Mutating an antibody Fv against a TfoX N-terminal domain-containing protein

The target was a TfoX N-terminal domain-containing protein from a Candidatus Rokubacteria bacterium.

Target sequence: MPAGAGVKWPPAPAALVRRFALATGRLRGVEARKMFGYPAVFVNGNMIAGLVRDRMAIRLAAGDRERFLVLPGATPFIAMKGRVMKQWAVVPPAMLKSPAQLGRWLTRALAHGRSLAPKPVRRSRAK

Starting Fv, with each chain numbered sequentially: VH: QVQLVQSGGGVVQPGRSLKLSCLASGYSITDSFMNWVKQRPGRGLEWIGRIGSETDFTHYNQDFKDRFTISRDKSKNTLYLQMNSLRPEDTAVYYCARMDPNIFRDWGQGTLVTVSS VL: DIQMTQSPSTLSASVGDRVTITCKASENIYNGLSWYQQKPGKAPKLLIYGASSLHTGVPSRFSGSGSGTDFTLTISSLQPDDFATYYCGQNYSGKHTFGQGTKVEVK

Structure prediction before any mutation:
């Protein structure tokens, strides 16, 4: 989820941050990170879900994504240059209030993330 | 420039079948969800269903699911509507429409289907 | 299913008039509403998407407003080319639905 370089993005609404943390906290084997100041979760170096401004985005296999986009309020994720991001969709507002439904789709996102080639992660170690 | 050119309409008897075509140009039909929309005389627009972009996943309005099938031929850049067991109430103009990304931005010219004894 | 109700069904107007057409959704659709223009024997043509965004090439006398359940299409000064039927349609649900139409005709 890229954001424009040198642009300060507003913080995500606190309620959205809490809902994201609760839903993704149920996932096993994920790594929480920040991407341009927004919460995101990864598996094997691949992002599977994250927040951007006031929205939650989820990464899904093509078939799951097309089924997801049938749901009321689900939309394709559009990058800053107007490009539709393959594999990504915006979680509908109503689903953010449905922990069971959101959890089922996050389980699908985790399975997709695990099927992708791992991305190497290099980290500085400091005390 | 996006264009959607439709064909395959006509007059048919009740109980018969008809297959409508929608030829797209200016883009690949695998880049957008493609849809069919029905308009009966004196009535509004009614969404029939769509086919996916990266896969052939289809989603239908329940009123049409039993008798109508949406398909495509990627090599011909063509969308199809197979209509079976046609009834007089299926008499309508049928439009194909491109979603970009989730809005009906481009429409075909419409194909008239008349179901009459 | 999300029902879309337009008002009025028919509207008589003169060139130069300000025309207002309303569309009401049976449940919250946020800004997931589009407006279309259709002339006899022609396909619908997109005017406005996202409740208020003007589609490319559409004259600036067209505007859309509203969110949630109540939406309005306004033509600020009606032109001869604007006599047509107008439809709202919701893009919030994957089962897309449309209003019944508003015919704008010569007074």
């Amino acid at each position: 989820m890229p954001a424009g370089a040198g642009v300060k993005w507003p913080p995500a609404p606190a309620a959205l941050v809490r809902r994201f943390a609760l839903a993704t906290g149920r996932l096993r084997g994920v790594e929480a990170r920040k991407m341009f100041g927004y919460p995101a979760v990864f598996v094997n170096g691949n992002m599977i879900a994250g927040l951007v401004r006031d929205r939650m985005a989820i990464r899904l296999a093509a078939g799951d994504r097309e089924r997801f986009l049938v749901l009321p309020g689900a939309t394709p994720f559009i990058a800053m240059k107007g490009r539709v991001m393959k594999q990504w969709a915006v979680v509908p507002p109503a689903m953010l209030k449905s922990p069971a439904q959101l959890g089922r789709w996050l389980t699908r996102a985790l399975a997709h993330g695990r099927s992708l080639a791992p991305k190497p992660v290099r980290r500085s170690r400091a005390k | 420039q996006v264009q959607l050119v439709q064909s395959g309409g006509g007059v048919v008897q009740p109980g018969r079948s008809l297959k409508l075509s929608c030829l797209a140009s200016g883009y690949s039909i695998t880049d957008s969800f493609m849809n069919w929309v029905k308009q009966r005389p004196g009535r509004g627009l009614e969404w029939i269903g769509r086919i996916g972009s990266e896969t052939d996943f289809t989603h239908y309005n329940q009123d049409f699911k039993d008798r109508f099938t949406i398909s495509r031929d990627k090599s011909k850049n063509t969308l199809y509507l197979q209509m079976n067991s046609l009834r007089p109430e299926d008499t309508a103009v049928y439009y194909c429409a491109r979603m970009d990304p989730n809005i009906f931005r481009d429409w075909g010219q419409g194909t008239l289907v008349t179901v009459s004894s | 299913d999300i029902q879309m109700t337009q008002s009025p069904s028919t509207l008589s107007a003169s060139v130069g008039d300000r025309v207002t057409i309303t569309c009401k959704a049976s449940e919250n659709i946020y800004n997931g509403l589009s407006w279309y223009q259709q002339k006899p024997g022609k396909a619908p043509k997109l005017l406005i998407y996202g409740a208020s965004s003007l589609h490319t090439g559409v004259p600036s006398r067209f505007s859309g407003s509203g969110s949630g359940t109540d939406f309005t299409l306004t033509i600020s000064s009606l032109q001869p080319d604007d006599f047509a039927t107008y439809y709202c349609g919701q893009n919030y649900s994957g089962k897309h639905t449309f209003g019944q139409g508003t015919k704008v005709e010569v007074k």

Every structure and every effect on binding described here came from computation, not from experiment.

The first step combined asparagine in place of heavy-chain Thr55, arginine in place of heavy-chain Phe57 and tyrosine in place of light-chain Gly94. In CDR-H2, Thr55 had rested against target Ala62 and Glu66 and hydrogen-bonded to Glu66, while Phe57 lay against target Glu66 and Arg67. Gly94, in CDR-L3, had made a backbone-to-backbone hydrogen bond with target Val70. Think of this trio as a large downgrade to predicted binding. The variant could not be placed reliably on the target, and with three contacts altered at once, no single mutation could be blamed. The starting Fv remained the working design.

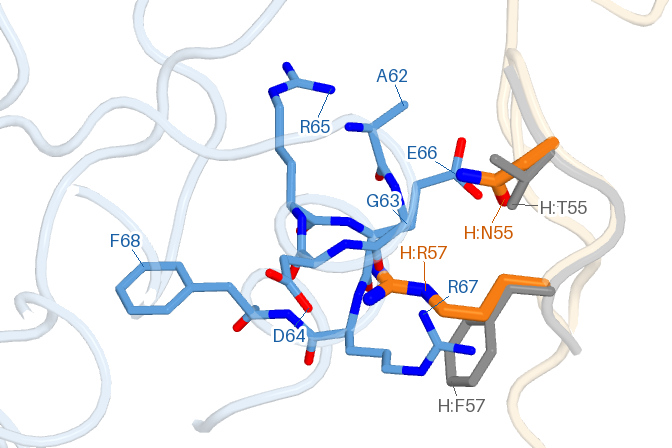
Arginine at heavy-chain 57 and asparagine at 55, laid onto the earlier pose beside target Ala62 to Phe68, with old side chains gray, new ones orange and target residues blue. The close-ups each come from a single predicted structure, whose polar contacts are dashed; the text follows the consensus of the predictions, so the two can differ.

Next came alanine in place of heavy-chain Ile103, a CDR-H3 residue with no consistent contact with the target. After this mutation, the Fv was predicted to hold on far more loosely than the working design. No dependable pose emerged, and the contacts did not explain the loss. The isoleucine may have supported the loop or the pairing of the two chains, and it was kept.

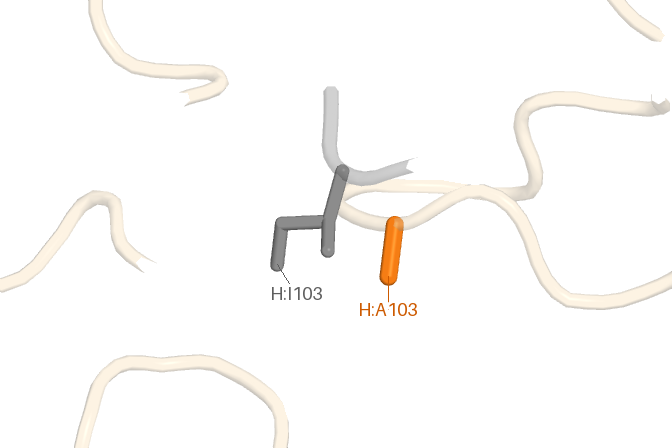
Alanine in place of heavy-chain Ile103, with no target residue near enough to be drawn.

The third step put leucine in place of heavy-chain Gly52, which only grazed target Glu66 from CDR-H2. In this mutant, computed binding was greatly diminished. The model found no convincing arrangement of the complex. Probably there was too little room for a leucine, or the loop needed the backbone freedom of glycine, so the mutation was dropped.

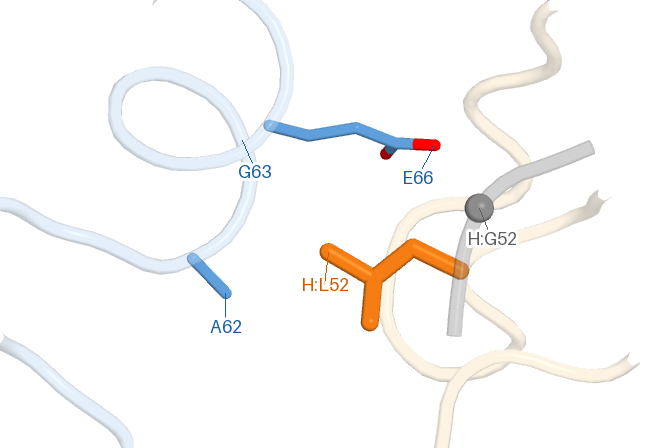
Leucine in place of heavy-chain Gly52, near target Ala62, Gly63 and Glu66.

The fourth step introduced arginine in place of light-chain Gly32, in CDR-L1, where the glycine had made no regular contact with the target. Against the working design, the arginine won on predicted binding. It reached just far enough to brush target Gly73, Ala74 and Thr75. Such a loop offers little side-chain surface but can expose backbone carbonyls, which plausibly suited a long hydrogen-bond donor. This variant became the working design.

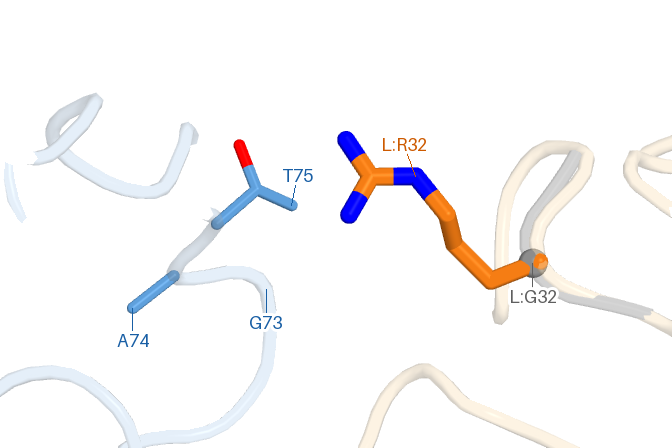
Arginine in place of light-chain Gly32, beside target Gly73, Ala74 and Thr75.

Asparagine in place of heavy-chain Thr55 was then tried alone, at the position that touched target Ala62 and hydrogen-bonded to target Glu66. It seemed from the model that this variant bound far less strongly than the working design. Its pose was uncertain, and it was discarded. Asparagine can also donate hydrogen bonds, but its donor sits farther from the backbone and it lacks threonine's methyl group, so the site probably demanded a particular shape as well as polarity.

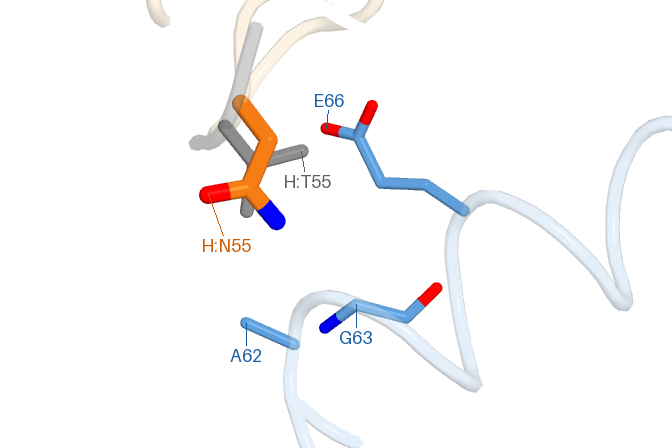
Asparagine in place of heavy-chain Thr55, near target Ala62, Gly63 and Glu66.

The sixth step placed lysine at heavy-chain Gly52, the residue lying at the edge of contact with target Glu66. According to the prediction, lysine made the Fv much worse at holding the target. Again there was no trustworthy pose. A positive charge beside a glutamate might look attractive, but lysine fared as leucine had, which suggested that space or loop geometry mattered more than charge. The glycine stayed.

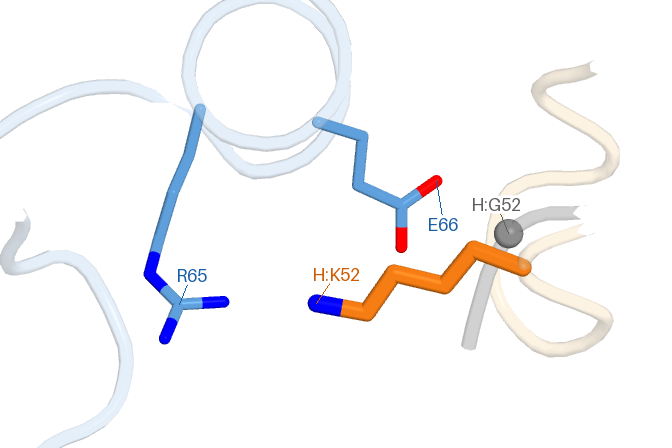
Lysine in place of heavy-chain Gly52, laid onto the earlier pose near target Arg65 and Glu66.

The seventh step brought lysine in place of heavy-chain Asn102 and leucine in place of heavy-chain Phe104, both in CDR-H3, with tyrosine in place of light-chain His96 in CDR-L3. Asn102 had leaned on target Pro76, while the other two had no lasting contact with the target. This set amounted to an upgrade to predicted binding. Lys102 kept the Pro76 contact and added hydrogen bonds to the backbone of target Leu69 and Ala74, whereas Leu104 and Tyr96 still made no consistent contact. An amino group among carbonyls, where a helix gives way to a loop, was a plausible source of the gain. The lysine was never tested alone, however, and the other two could have helped from within the Fv. All three entered the working design.

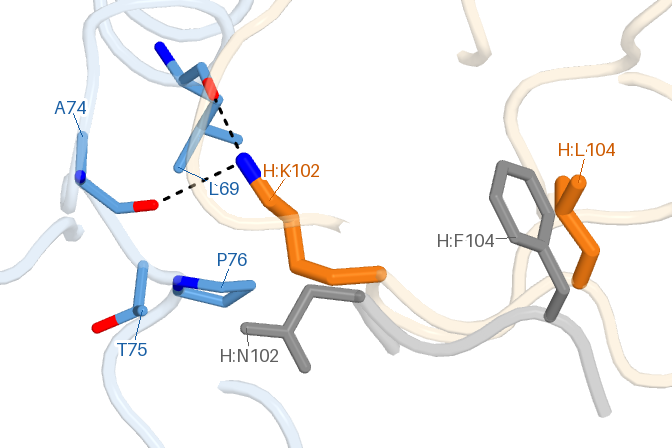
Lysine at heavy-chain 102 and leucine at 104, with target Leu69, Ala74, Thr75 and Pro76.

The eighth step tried arginine in place of heavy-chain Thr55, which still sat against target Ala62 and hydrogen-bonded to target Glu66. With this mutation, the Fv was expected to grip the target far more loosely than the working design did. The complex could not be modelled with confidence. Arginine could in principle pair with the glutamate, but like asparagine it presumably could not reproduce the close fit of threonine against the helix. It was not kept.

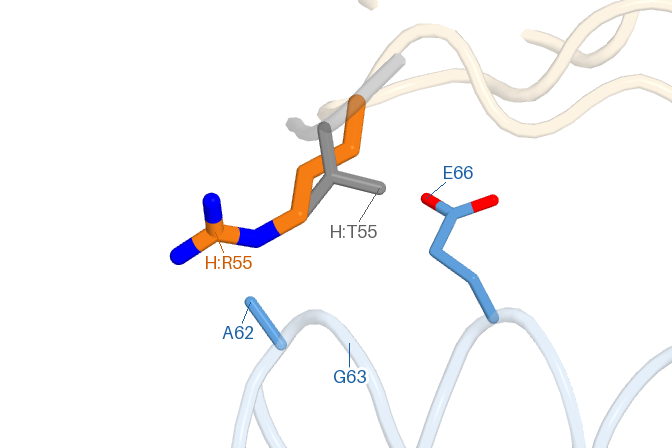
Arginine in place of heavy-chain Thr55, near target Ala62, Gly63 and Glu66.

Three heavy-chain mutations followed in CDR-H2: threonine in place of Ser53, serine in place of Thr55 and methionine in place of Phe57. Ser53 and Thr55 had both hydrogen-bonded to target Glu66, and Phe57 by now covered target Val70 as well as Glu66 and Arg67. In the triple mutant, modelled binding fell sharply. No reliable pose remained to show which change mattered. Each was chemically mild, so the loop appeared sensitive to shape even with its hydroxyls retained. The working design was unchanged.

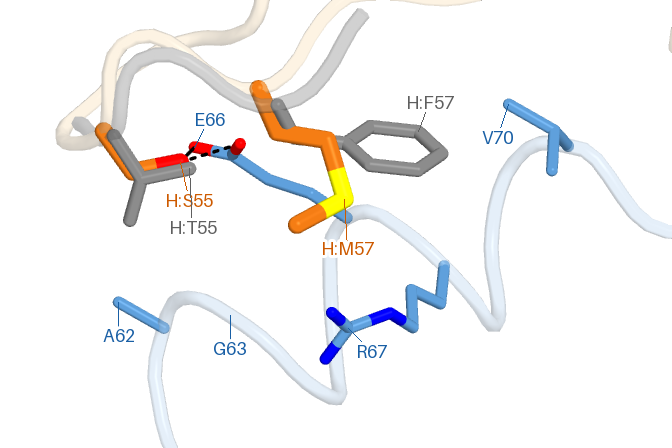
Methionine at heavy-chain 57 and serine at 55, with target Ala62, Gly63, Glu66, Arg67 and Val70.

The tenth step put leucine in place of heavy-chain Phe33, whose ring reached from CDR-H1 to lie against target Glu66. Compared with the working design, leucine lost heavily on predicted binding. It made no sustained contact with the target, and heavy-chain Phe57 and His59 both lost touch with target Val70. The ring therefore seemed to help seat the target helix against neighboring residues, which a smaller aliphatic side chain could not do. Phe33 was retained.

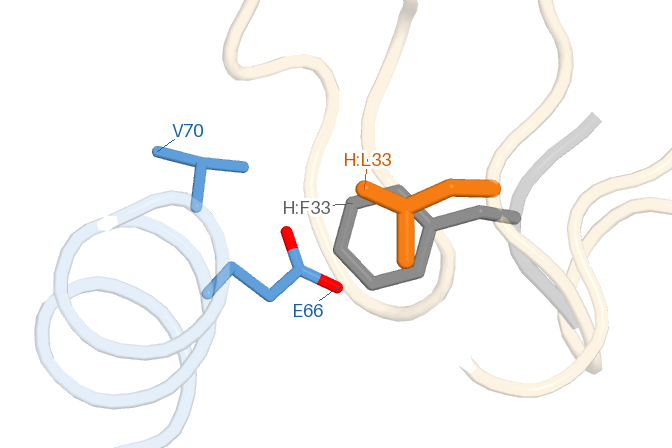
Leucine in place of heavy-chain Phe33, with target Glu66 and Val70.

Arginine in place of heavy-chain Phe57 was then tested by itself, replacing the ring that lay across target Glu66, Arg67 and Val70. This variant appeared in the calculation to bind much less strongly than the working design. It had no well-defined pose and was set aside. The likely cost was losing a flat, nonpolar cover for the valine and the aliphatic stems of the two charged residues, perhaps worsened by a positive charge near Arg67.

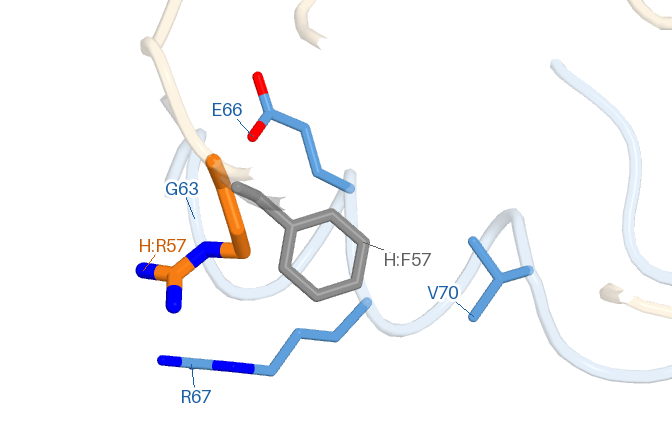
Arginine in place of heavy-chain Phe57, near target Gly63, Glu66, Arg67 and Val70.

The twelfth step combined proline in place of heavy-chain Gly52, glycine in place of heavy-chain Ser53 and tyrosine in place of light-chain Gly94. Gly52 had skimmed target Glu66, Ser53 had hydrogen-bonded to it, and Gly94 had bonded to the backbone of target Val70. By the prediction, these mutations left the Fv far worse at holding the target. No credible pose was found. Proline and glycine could have reshaped CDR-H2, and tyrosine could have crowded Val70, but the effects were inseparable. None was carried forward.

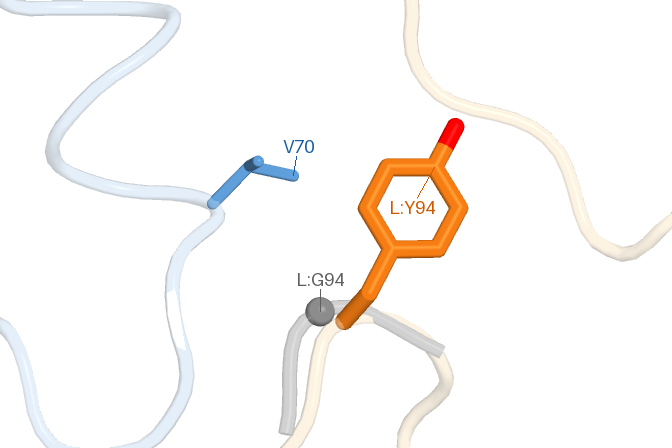
Tyrosine in place of light-chain Gly94, beside target Val70.

The next step used isoleucine in place of heavy-chain Thr55, leucine in place of heavy-chain Phe57 and threonine in place of light-chain Tyr92. The heavy-chain pair had lined the target helix from Ala62 to Val70. Tyr92, in CDR-L3, had rested on target Pro72 and Gly73 and made a backbone-to-backbone hydrogen bond with Gly73. This combination counted as a large downgrade to computed binding. Its placement on the target was unresolved, and it was rejected. It removed a hydroxyl beside Glu66 and two aromatic rings, any of which might have mattered.

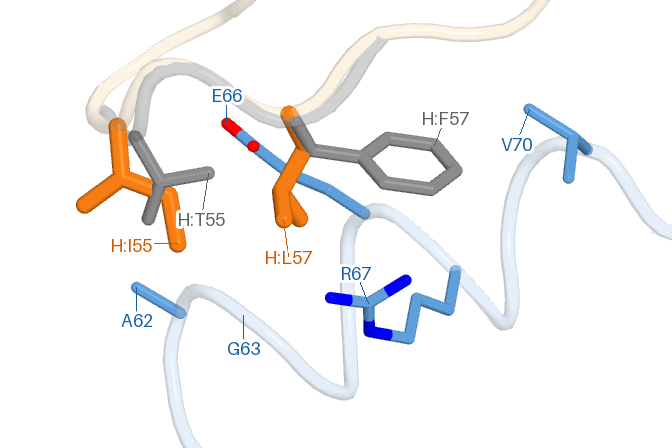
Isoleucine at heavy-chain 55 and leucine at 57, laid onto the earlier pose with target Ala62, Gly63, Glu66, Arg67 and Val70.

The fourteenth step put alanine in place of heavy-chain Ser53, which had hydrogen-bonded to target Glu66 through both backbone and side chain. After this mutation, the Fv was predicted to hold on more tightly than the working design. Ala53 kept the backbone bond and gave up the other, so the contacts alone did not account for the gain. Perhaps the hydroxyl had cost more to bury than its bond repaid, or alanine favored the bound shape of the loop. The working design took on Ala53.

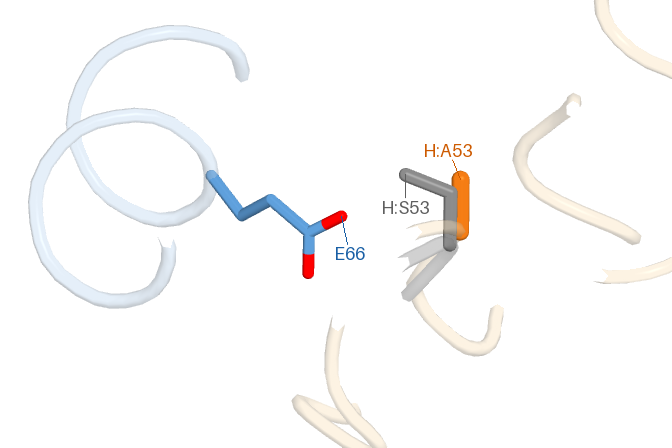
Alanine in place of heavy-chain Ser53, beside target Glu66.

Then came alanine in place of heavy-chain Gly52, aspartate in place of heavy-chain Glu54 and serine in place of light-chain Gly94. Gly52 had lightly touched target Glu66, and Gly94 had bonded to the backbone of target Val70. Glu54 had rested on target Ala62, formed a salt bridge with target Arg65 and hydrogen-bonded through its backbone to Glu66, despite their like charges. In this mutant, predicted binding was much diminished. Ala52 now pressed against Glu66. The shorter Asp54 lost the salt bridge and the Ala62 contact, yet kept its backbone bond and stayed near the charge of Glu66. Ser94 touched Val70 without the backbone bond, and heavy-chain His59 lost contact with that valine. New packing apparently did not make up for these losses, though no one mutation could be singled out, and all three were dropped.

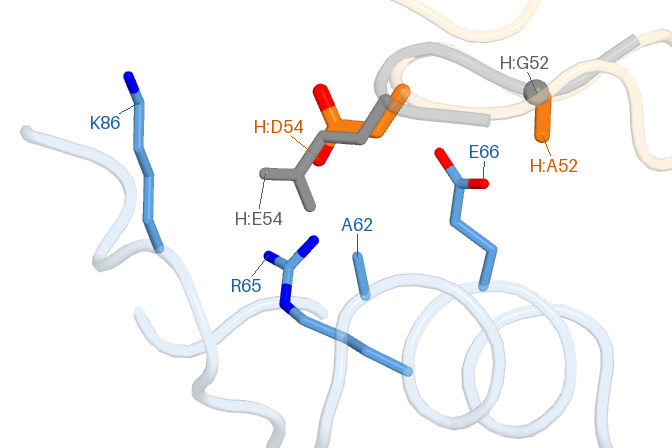
Aspartate at heavy-chain 54 and alanine at 52, with target Ala62, Arg65, Glu66 and Lys86.

The best design was thus the one from step fourteen, carrying heavy-chain Ala53, Lys102 and Leu104 with light-chain Arg32 and Tyr96. It was predicted to bind far better than the starting Fv, with a confidently modelled interface in which Arg32 hydrogen-bonded to the backbone of target Gly73.

Final Fv: VH: QVQLVQSGGGVVQPGRSLKLSCLASGYSITDSFMNWVKQRPGRGLEWIGRIGAETDFTHYNQDFKDRFTISRDKSKNTLYLQMNSLRPEDTAVYYCARMDPKILRDWGQGTLVTVSS VL: DIQMTQSPSTLSASVGDRVTITCKASENIYNRLSWYQQKPGKAPKLLIYGASSLHTGVPSRFSGSGSGTDFTLTISSLQPDDFATYYCGQNYSGKYTFGQGTKVEVK

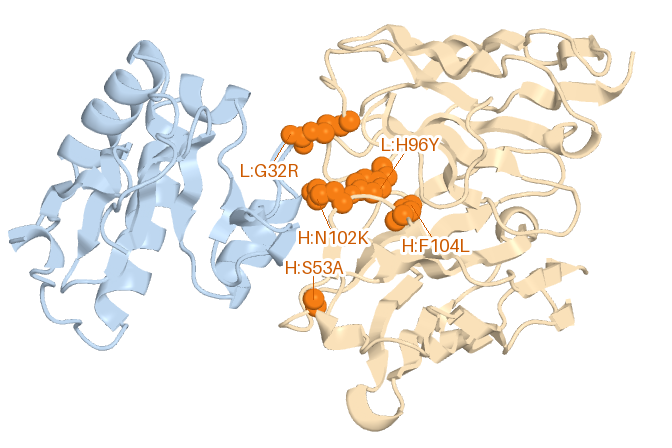
The whole final complex, with the target pale blue, the Fv pale orange and side chains that differ from the start as orange spheres.

On the target helix, the predictions favored a close fit around Glu66. That meant glycine at heavy-chain 52, alanine over serine at 53, and threonine at 55 for its compact shape and hydrogen bonding. They also favored phenylalanine at heavy-chain 33 and 57, with Phe57 and heavy-chain His59 covering target Val70. Glutamate at heavy-chain 54 reached target Arg65, and glycine at light-chain 94 bonded to the Val70 backbone, though both were changed only alongside other residues.

Along the following target loop, from Pro72 to Pro76, the predictions favored long, positively charged donors able to reach backbone carbonyls: arginine at light-chain 32 and, less certainly, lysine at heavy-chain 102. Light-chain Tyr92 and heavy-chain Pro101 supplied packing against the target's prolines there. The predictions argued against bulk at heavy-chain 52, basic residues at heavy-chain 52, 55 or 57 merely because Glu66 lay nearby, giving up the two phenylalanines, and trimming heavy-chain Ile103 just because it made no consistent contact with the target.